The target is bacterial ribosomal RNA large subunit methyltransferase H.

Target sequence: MIKIICLGKIKEKYLVDLMDDYRKRISKYHKIEIIELKDEENLESEASNILKYIDLRDYVIACAIEGESLDSPSLAKRIDEIFIQSGTISFIIGSSQGLSQKIKTRANMLLSFSKLTMPHGLFRGVLLEQIYRSFKINNNENYHK

Starting binder sequence: SSDESKEIFKKAIESFAEDLRELMKKGKFDPSDKVAAEGLAELFDRYFGMPIKEFYKKFFPNQ

Here is the predicted structure of the unmutated complex.
Amino acid sequence: MIKIICLGKIKEKYLVDLMDDYRKRISKYHKIEIIELKDEENLESEASNILKYIDLRDYVIACAIEGESLDSPSLAKRIDEIFIQSGTISFIIGSSQGLSQKIKTRANMLLSFSKLTMPHGLFRGVLLEQIYRSFKINNNENYHK
Amino acid sequence: SSDESKEIFKKAIESFAEDLRELMKKGKFDPSDKVAAEGLAELFDRYFGMPIKEFYKKFFPNQ
């Protein structure tokens, strides 16, 4: 199973439609759930809300600028390796204020998609695209030559 | 409206791709930035019909 735990709700229709499109594509490979939480000014309160959706045995990937820099084949390999040993991967996307240290400490892995701050809705789109791309790679399926 | 939302999303992709290009000019482009560029190119192609090669030529001319 894949959980995508996001802070803040996307209101732009094209972004909503894009996320639903990728969610549906990914669901052909694994069960996927997108969990949108209210962002908070207090990072500690925010962390407490996030942790309610993380099971003890989840493999947690926190998205952070200081995280590992992986290319698409390496990310795909990592996801495949995690699923051998864990039934659930939880991806956590922070707000514009980032993520608390409590969440980063709980994370099994920190992942970086750029050293630049990406607009929140765009980051979700890129993450979902890369998850879908990882499944295409891991199943030896064509995905843009 | 739908057209306004589409245009806002397109501008967001273009703006971020320009920021990544500026990193490339400074020699600071890394593997995670390449993953971001791949995602942007795919989103642009899928929802706006720009061929992936044209996207890279426009925003990442040294690719």

All structures and binding outcomes here are model predictions, and experiments might show something different.

## Variant 1

Do A36R and E42W favour or disfavour complex formation? They strongly disfavour it, the model predicts, so the starting minibinder remains the parent. Binder Ala36 sits near target Phe113, Met118 and Val126, while binder Glu42 rests against target Glu129, Tyr143 and His144. The variant cannot be placed reliably, perhaps because one or both replacements are too bulky.

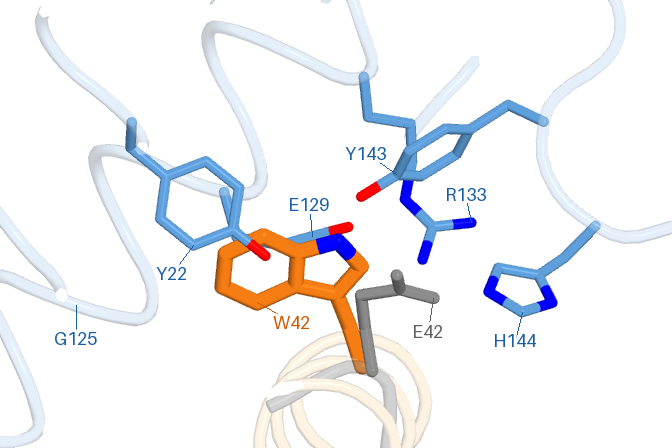
E42W overlaid on the parent's pose (old side chain gray, new orange), with target Glu129, Tyr143 and His144 in blue. In every panel, a dashed line is a polar contact in that particular model; the text goes by what most predictions agree on, which may be fewer bonds.

## Variant 2

Does S32G make a better or a worse binder? A better one by prediction, and it becomes the parent. In binder helix 2, Ser32 hydrogen-bonds to target Ser69; glycine does so through its backbone. Neighbouring Asp33 trades a bond to target Lys115 for a backbone-to-backbone bond with target Phe113. Removing the side chain may let the backbones fit together better.

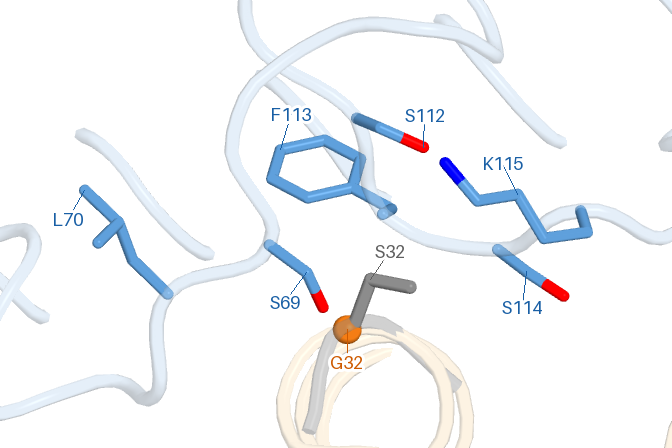
S32G beside target Ser69, Phe113 and Lys115.

## Variant 3

Would A36G help or hurt the interaction? It is expected to hurt badly. Binder Ala36 only grazes target Ser114, Met118 and Val126, yet without its methyl group no convincing complex emerges. Alanine may fill a small space or steady helix 2.

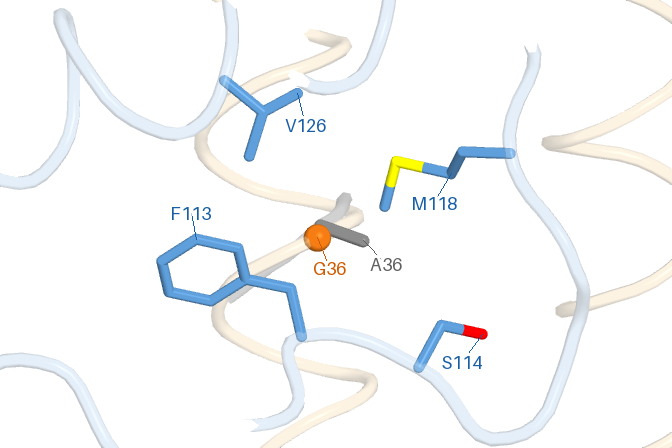
A36G near target Ser114, Met118 and Val126.

## Variant 4

Tighter or looser binding after L23F, P31R, L40F and I52F? Much looser, as modelled. In the parent, Leu23 meets target Leu116, Pro31 meets target Leu70 and Asp71, and Leu40 meets target Leu122; Ile52 is peripheral. The variant has no dependable placement. Crowding is plausible, but no single substitution can be blamed.

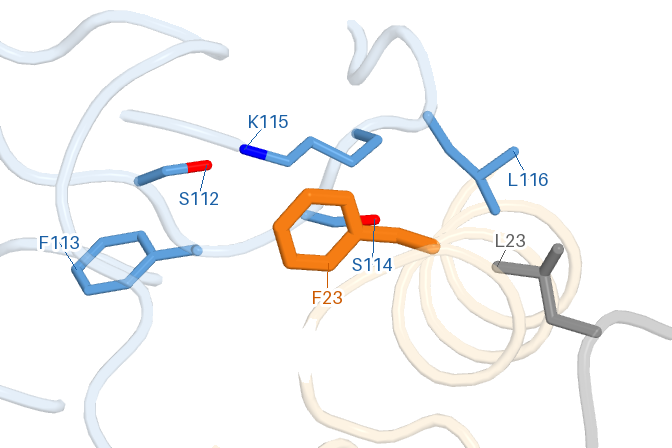
L23F overlaid on the parent's pose, near target Lys115 and Leu116.

## Variant 5

Does the R46F variant bind less or more avidly than the parent? About equally, by prediction, so the parent stays. Binder Arg46 bonds to target Asp21 and Tyr22 but lies near the target's like-charged Arg25. Phenylalanine instead leans on target Leu18 and Asp21. New packing and less repulsion may offset the lost bonds.

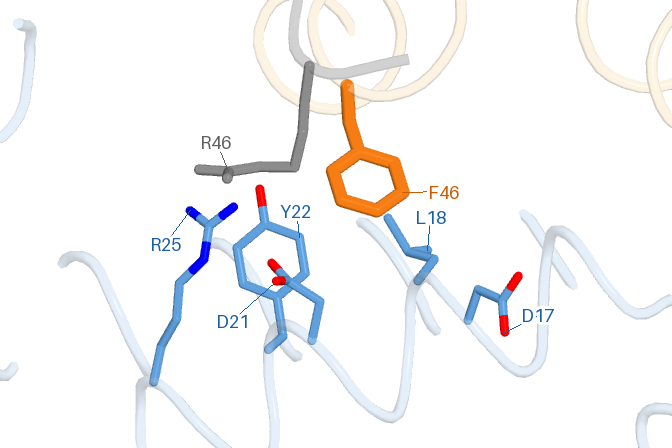
R46F among target Leu18, Asp21, Tyr22 and Arg25.

## Variant 6

Is complex formation favoured or disfavoured by L20S, D33F, E38A and E42T? Disfavoured, according to the model. The binder loses Leu20's packing against target Leu116, Asp33's hydrogen bonds to target Phe113 and Ser114, and Glu38's to target Ser72. A new bond from binder Thr42 to target Arg133 apparently cannot compensate.

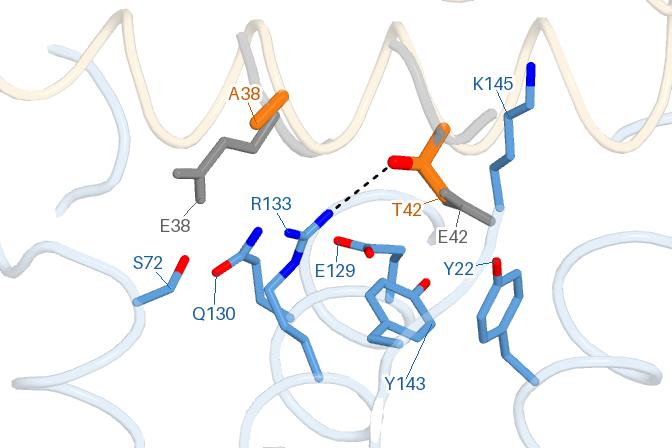
E42T and E38A near target Ser72, Glu129 and Arg133.

## Variant 7

Is the binder better or worse with E38R? Far worse, the prediction says. The parent's Glu38 hydrogen-bonds to target Ser72, whereas the arginine variant finds no credible binding position. With target Arg133 nearby, a long, positive side chain is probably unwelcome.

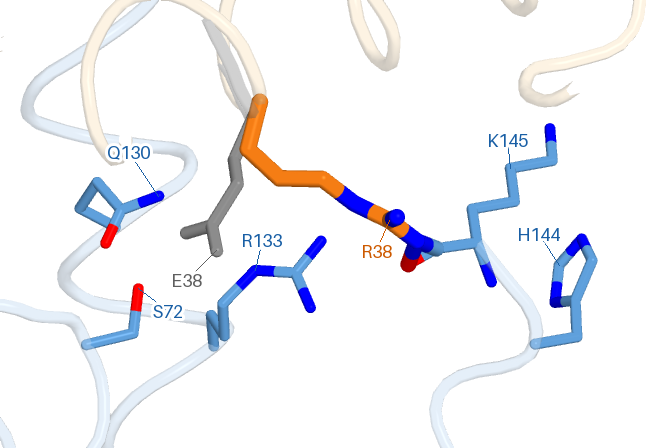
E38R near target Ser72, Gln130 and Arg133.

## Variant 8

Would P31A with G39A help or hurt? The pair is predicted to help greatly, giving a new parent. Binder Ala39 now nestles against target Val126, which glycine hardly reaches, while binder Ala31 has less contact than proline with target Leu70 and Asp71. Filling a gap and stabilising helix 2 are both plausible, though neither substitution is tested alone.

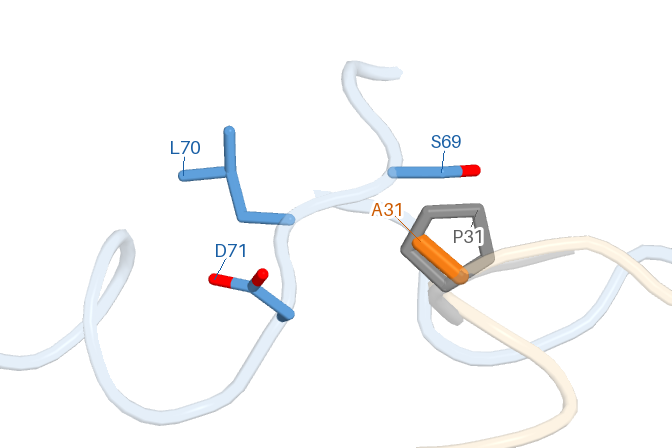
P31A beside target Ser69, Leu70 and Asp71.

## Variant 9

Is binding tighter or looser after F9Y, L23F, E38K and L40V? Far looser in the model. The parent's Phe9, Leu23 and Leu40 cover hydrophobic target residues, including Leu15, Leu18, Leu116 and Leu122. No trustworthy complex results. The charge reversal at binder position 38 echoes E38R, but disturbed packing could also contribute.

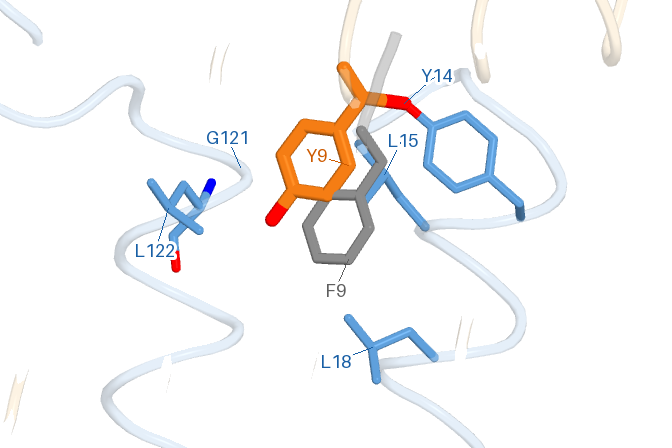
F9Y among target Tyr14, Leu15, Leu18 and Leu122.

## Variant 10

With A41I, E42P, L43E and Y47W, does the design bind less or more avidly? Much less avidly, as computed. The parent's Leu43 lies against target Tyr22, Gly125 and Val126, and its Tyr47 bonds to target Asp21. The variant's placement is uncertain. Burying glutamate and putting proline inside helix 2 are both likely costs.

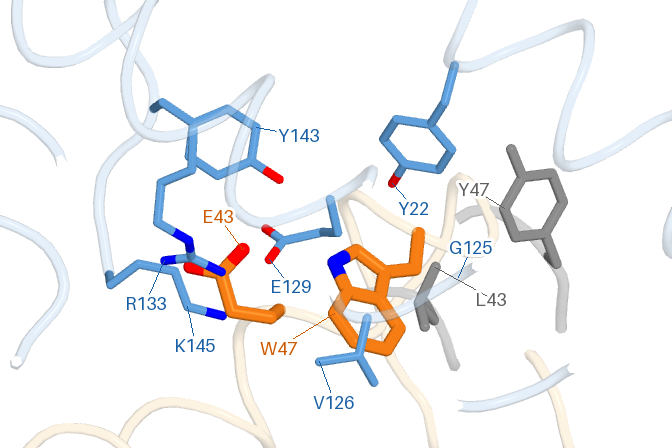
Y47W and L43E overlaid on the parent's pose, with target Tyr22, Val126 and Glu129.

## Variant 11

Do S2L and E38D favour or disfavour the complex? They are predicted to disfavour it strongly. Binder Leu2 gains packing against target Lys13 and Tyr14, but binder Asp38 loses glutamate's hydrogen bonds to target Ser72 and Arg133. Binder Tyr47 also loses contact with target Tyr22. The cause could lie with either substitution.

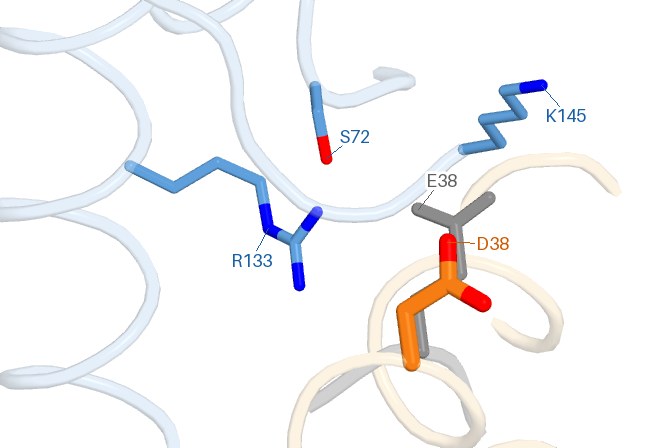
E38D near target Ser72, Arg133 and Lys145.

## Variant 12

Does Y47F yield a better or a worse binder? A worse one, by prediction. Binder Phe47 still touches target Tyr14 and Leu18, but lacks tyrosine's hydrogen bond to target Asp21, its packing against target Tyr22 and its backbone bond to target Tyr14. The hydroxyl appears to anchor the ring.

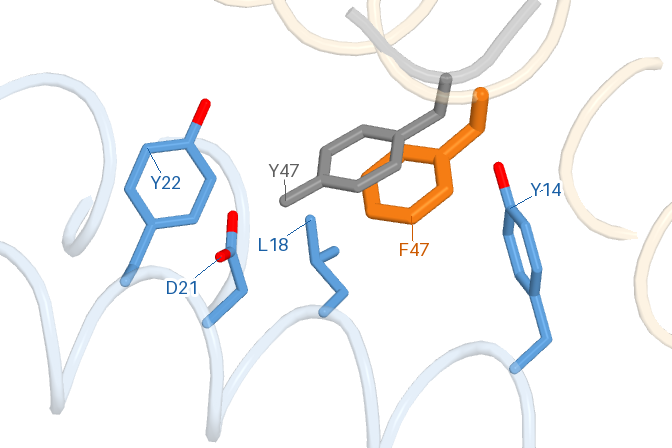
Y47F among target Tyr14, Leu18, Asp21 and Tyr22.

## Variant 13

Would F9I, V35Q, A39E and R46Q help or hurt the interaction? They hurt severely in the model. The parent's Phe9, Val35 and Ala39 supply nonpolar packing, and its Arg46 bonds to target Tyr22. The variant yields no reliable arrangement. Forcing glutamate against target Val126 is one possible cause among several.

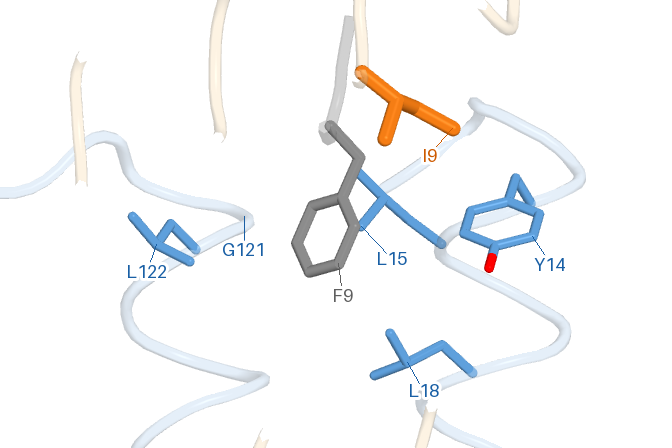
F9I overlaid on the parent's pose, near target Leu15, Leu18 and Leu122.

## Variant 14

Tighter or looser after D19E and D33E? Neither, really: predicted binding is similar, and the parent stays. Binder position 19 remains marginal. Binder Glu33 keeps aspartate's bonds to target Phe113 and Ser114, adding a salt bridge and hydrogen bond to target Lys115. The contacts do not explain why no gain follows.

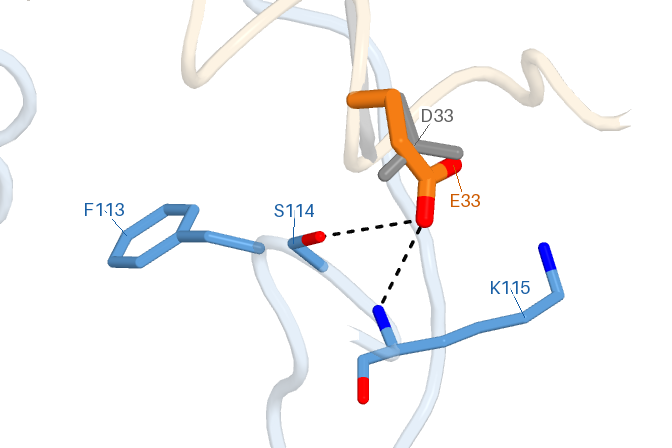
D33E beside target Phe113, Ser114 and Lys115.

## Variant 15

Does a variant carrying S5R and D30W bind less or more avidly? Far less avidly, the model suggests. Binder Arg5 keeps serine's contact with target Glu12 and adds a backbone bond to target Tyr14. In the binder's loop, Trp30 presses on target Ser69, which aspartate only brushes. Binder Tyr47 loses contacts, but these shifts hardly explain so large a drop.

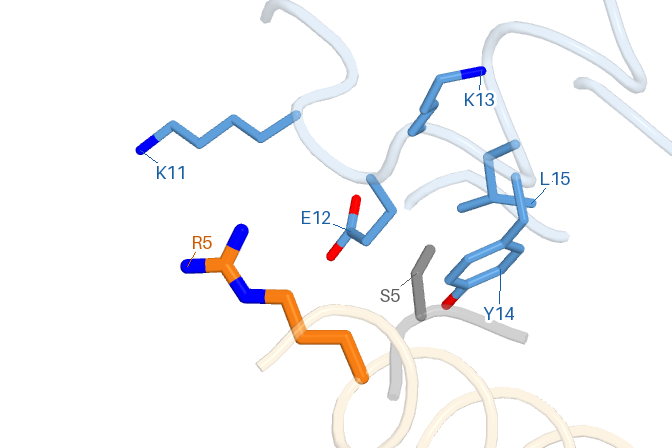
S5R near target Glu12, Lys13 and Tyr14.

## Variant 16

Do A12S, V35A, E38D and E42G make the binder better or worse? Better, as predicted, and this becomes the parent. Binder Ala35 retains valine's packing against target Asp71 and Phe113 and gains a backbone bond to target Gln130. Binder Gly42 removes a negative charge beside target Glu129, while binder position 12 stays peripheral.

Unlike in variant 11, binder Asp38 keeps the bonds to target Ser72 and Arg133. Binder Ala31, Ala39 and Leu43 also gain contacts, suggesting that the smaller side chains together let helix 2 settle closer.

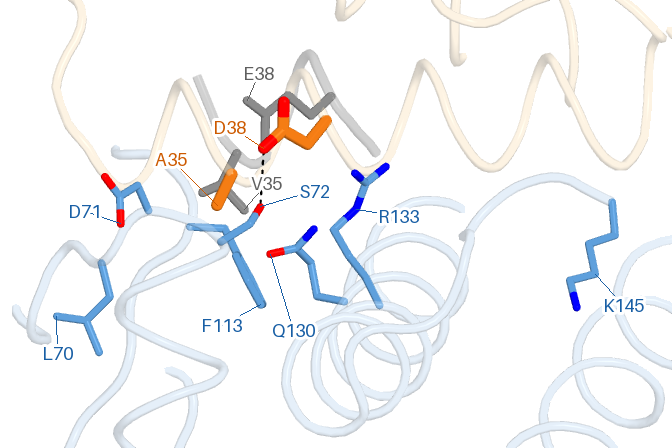
V35A and E38D near target Ser72, Phe113, Gln130 and Arg133.

## Variant 17

Would S12Y, A31G, L43F and I52K help or hurt? They are expected to hurt greatly. The binder adopts a different pose: its Tyr12 reaches target Leu70, Phe113 and Gln130, and its Phe43 leaves leucine's site by target Tyr22 and Val126 for target Thr117 and Met118. Binder positions 31 and 52 lose steady contact. The added rings may not fit the parent's arrangement.

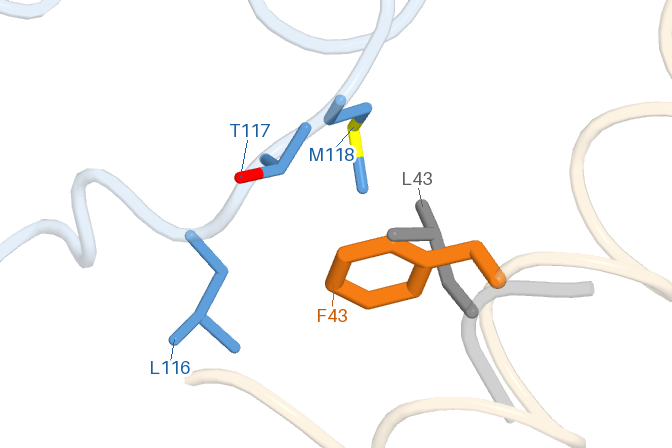
L43F with the parent overlaid on the new pose, near target Leu116, Thr117 and Met118.

## The resulting design

Variant 16 is the best overall, predicted to bind far better than the start. It carries A12S, P31A, S32G, V35A, E38D, G39A and E42G.

Final sequence: SSDESKEIFKKSIESFAEDLRELMKKGKFDAGDKAAADALAGLFDRYFGMPIKEFYKKFFPNQ

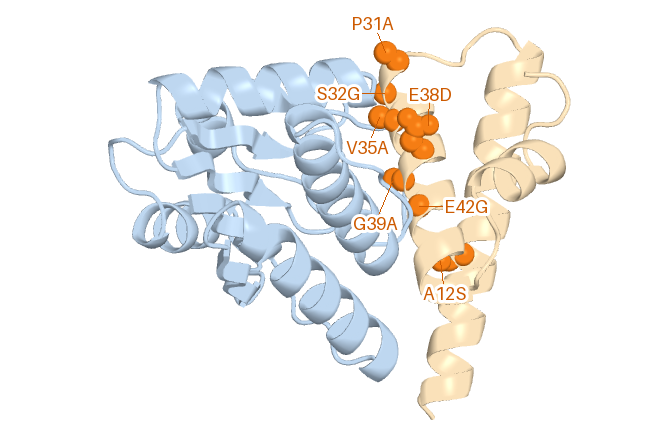
The final complex, with the target pale blue, the binder pale orange and side chains changed from the start as orange spheres.

## What this target wants

The predictions favour a hydrophobic face in which binder Phe9, Phe16, Leu20, Leu23, Leu40 and Leu43 cover target Leu18, Leu116, Met118, Leu122 and Val126, although none of these binder positions is varied alone. Along binder helix 2 they favour small residues: Gly32 and Ala36 have individual support, while Ala31, Ala35, Ala39 and Gly42 arrive in combinations.

The preferred polar anchors are an acidic residue at binder position 33 for target Ser114, another at 38 for target Ser72 and Arg133, and Tyr47 for target Asp21. Aspartate at 38 seems to depend on its neighbours.

The predictions argue against positive charge at binder position 38, glycine at 36 and removing the Tyr47 hydroxyl. Less directly, they also discourage added bulk or buried charge where helix 2 meets the target.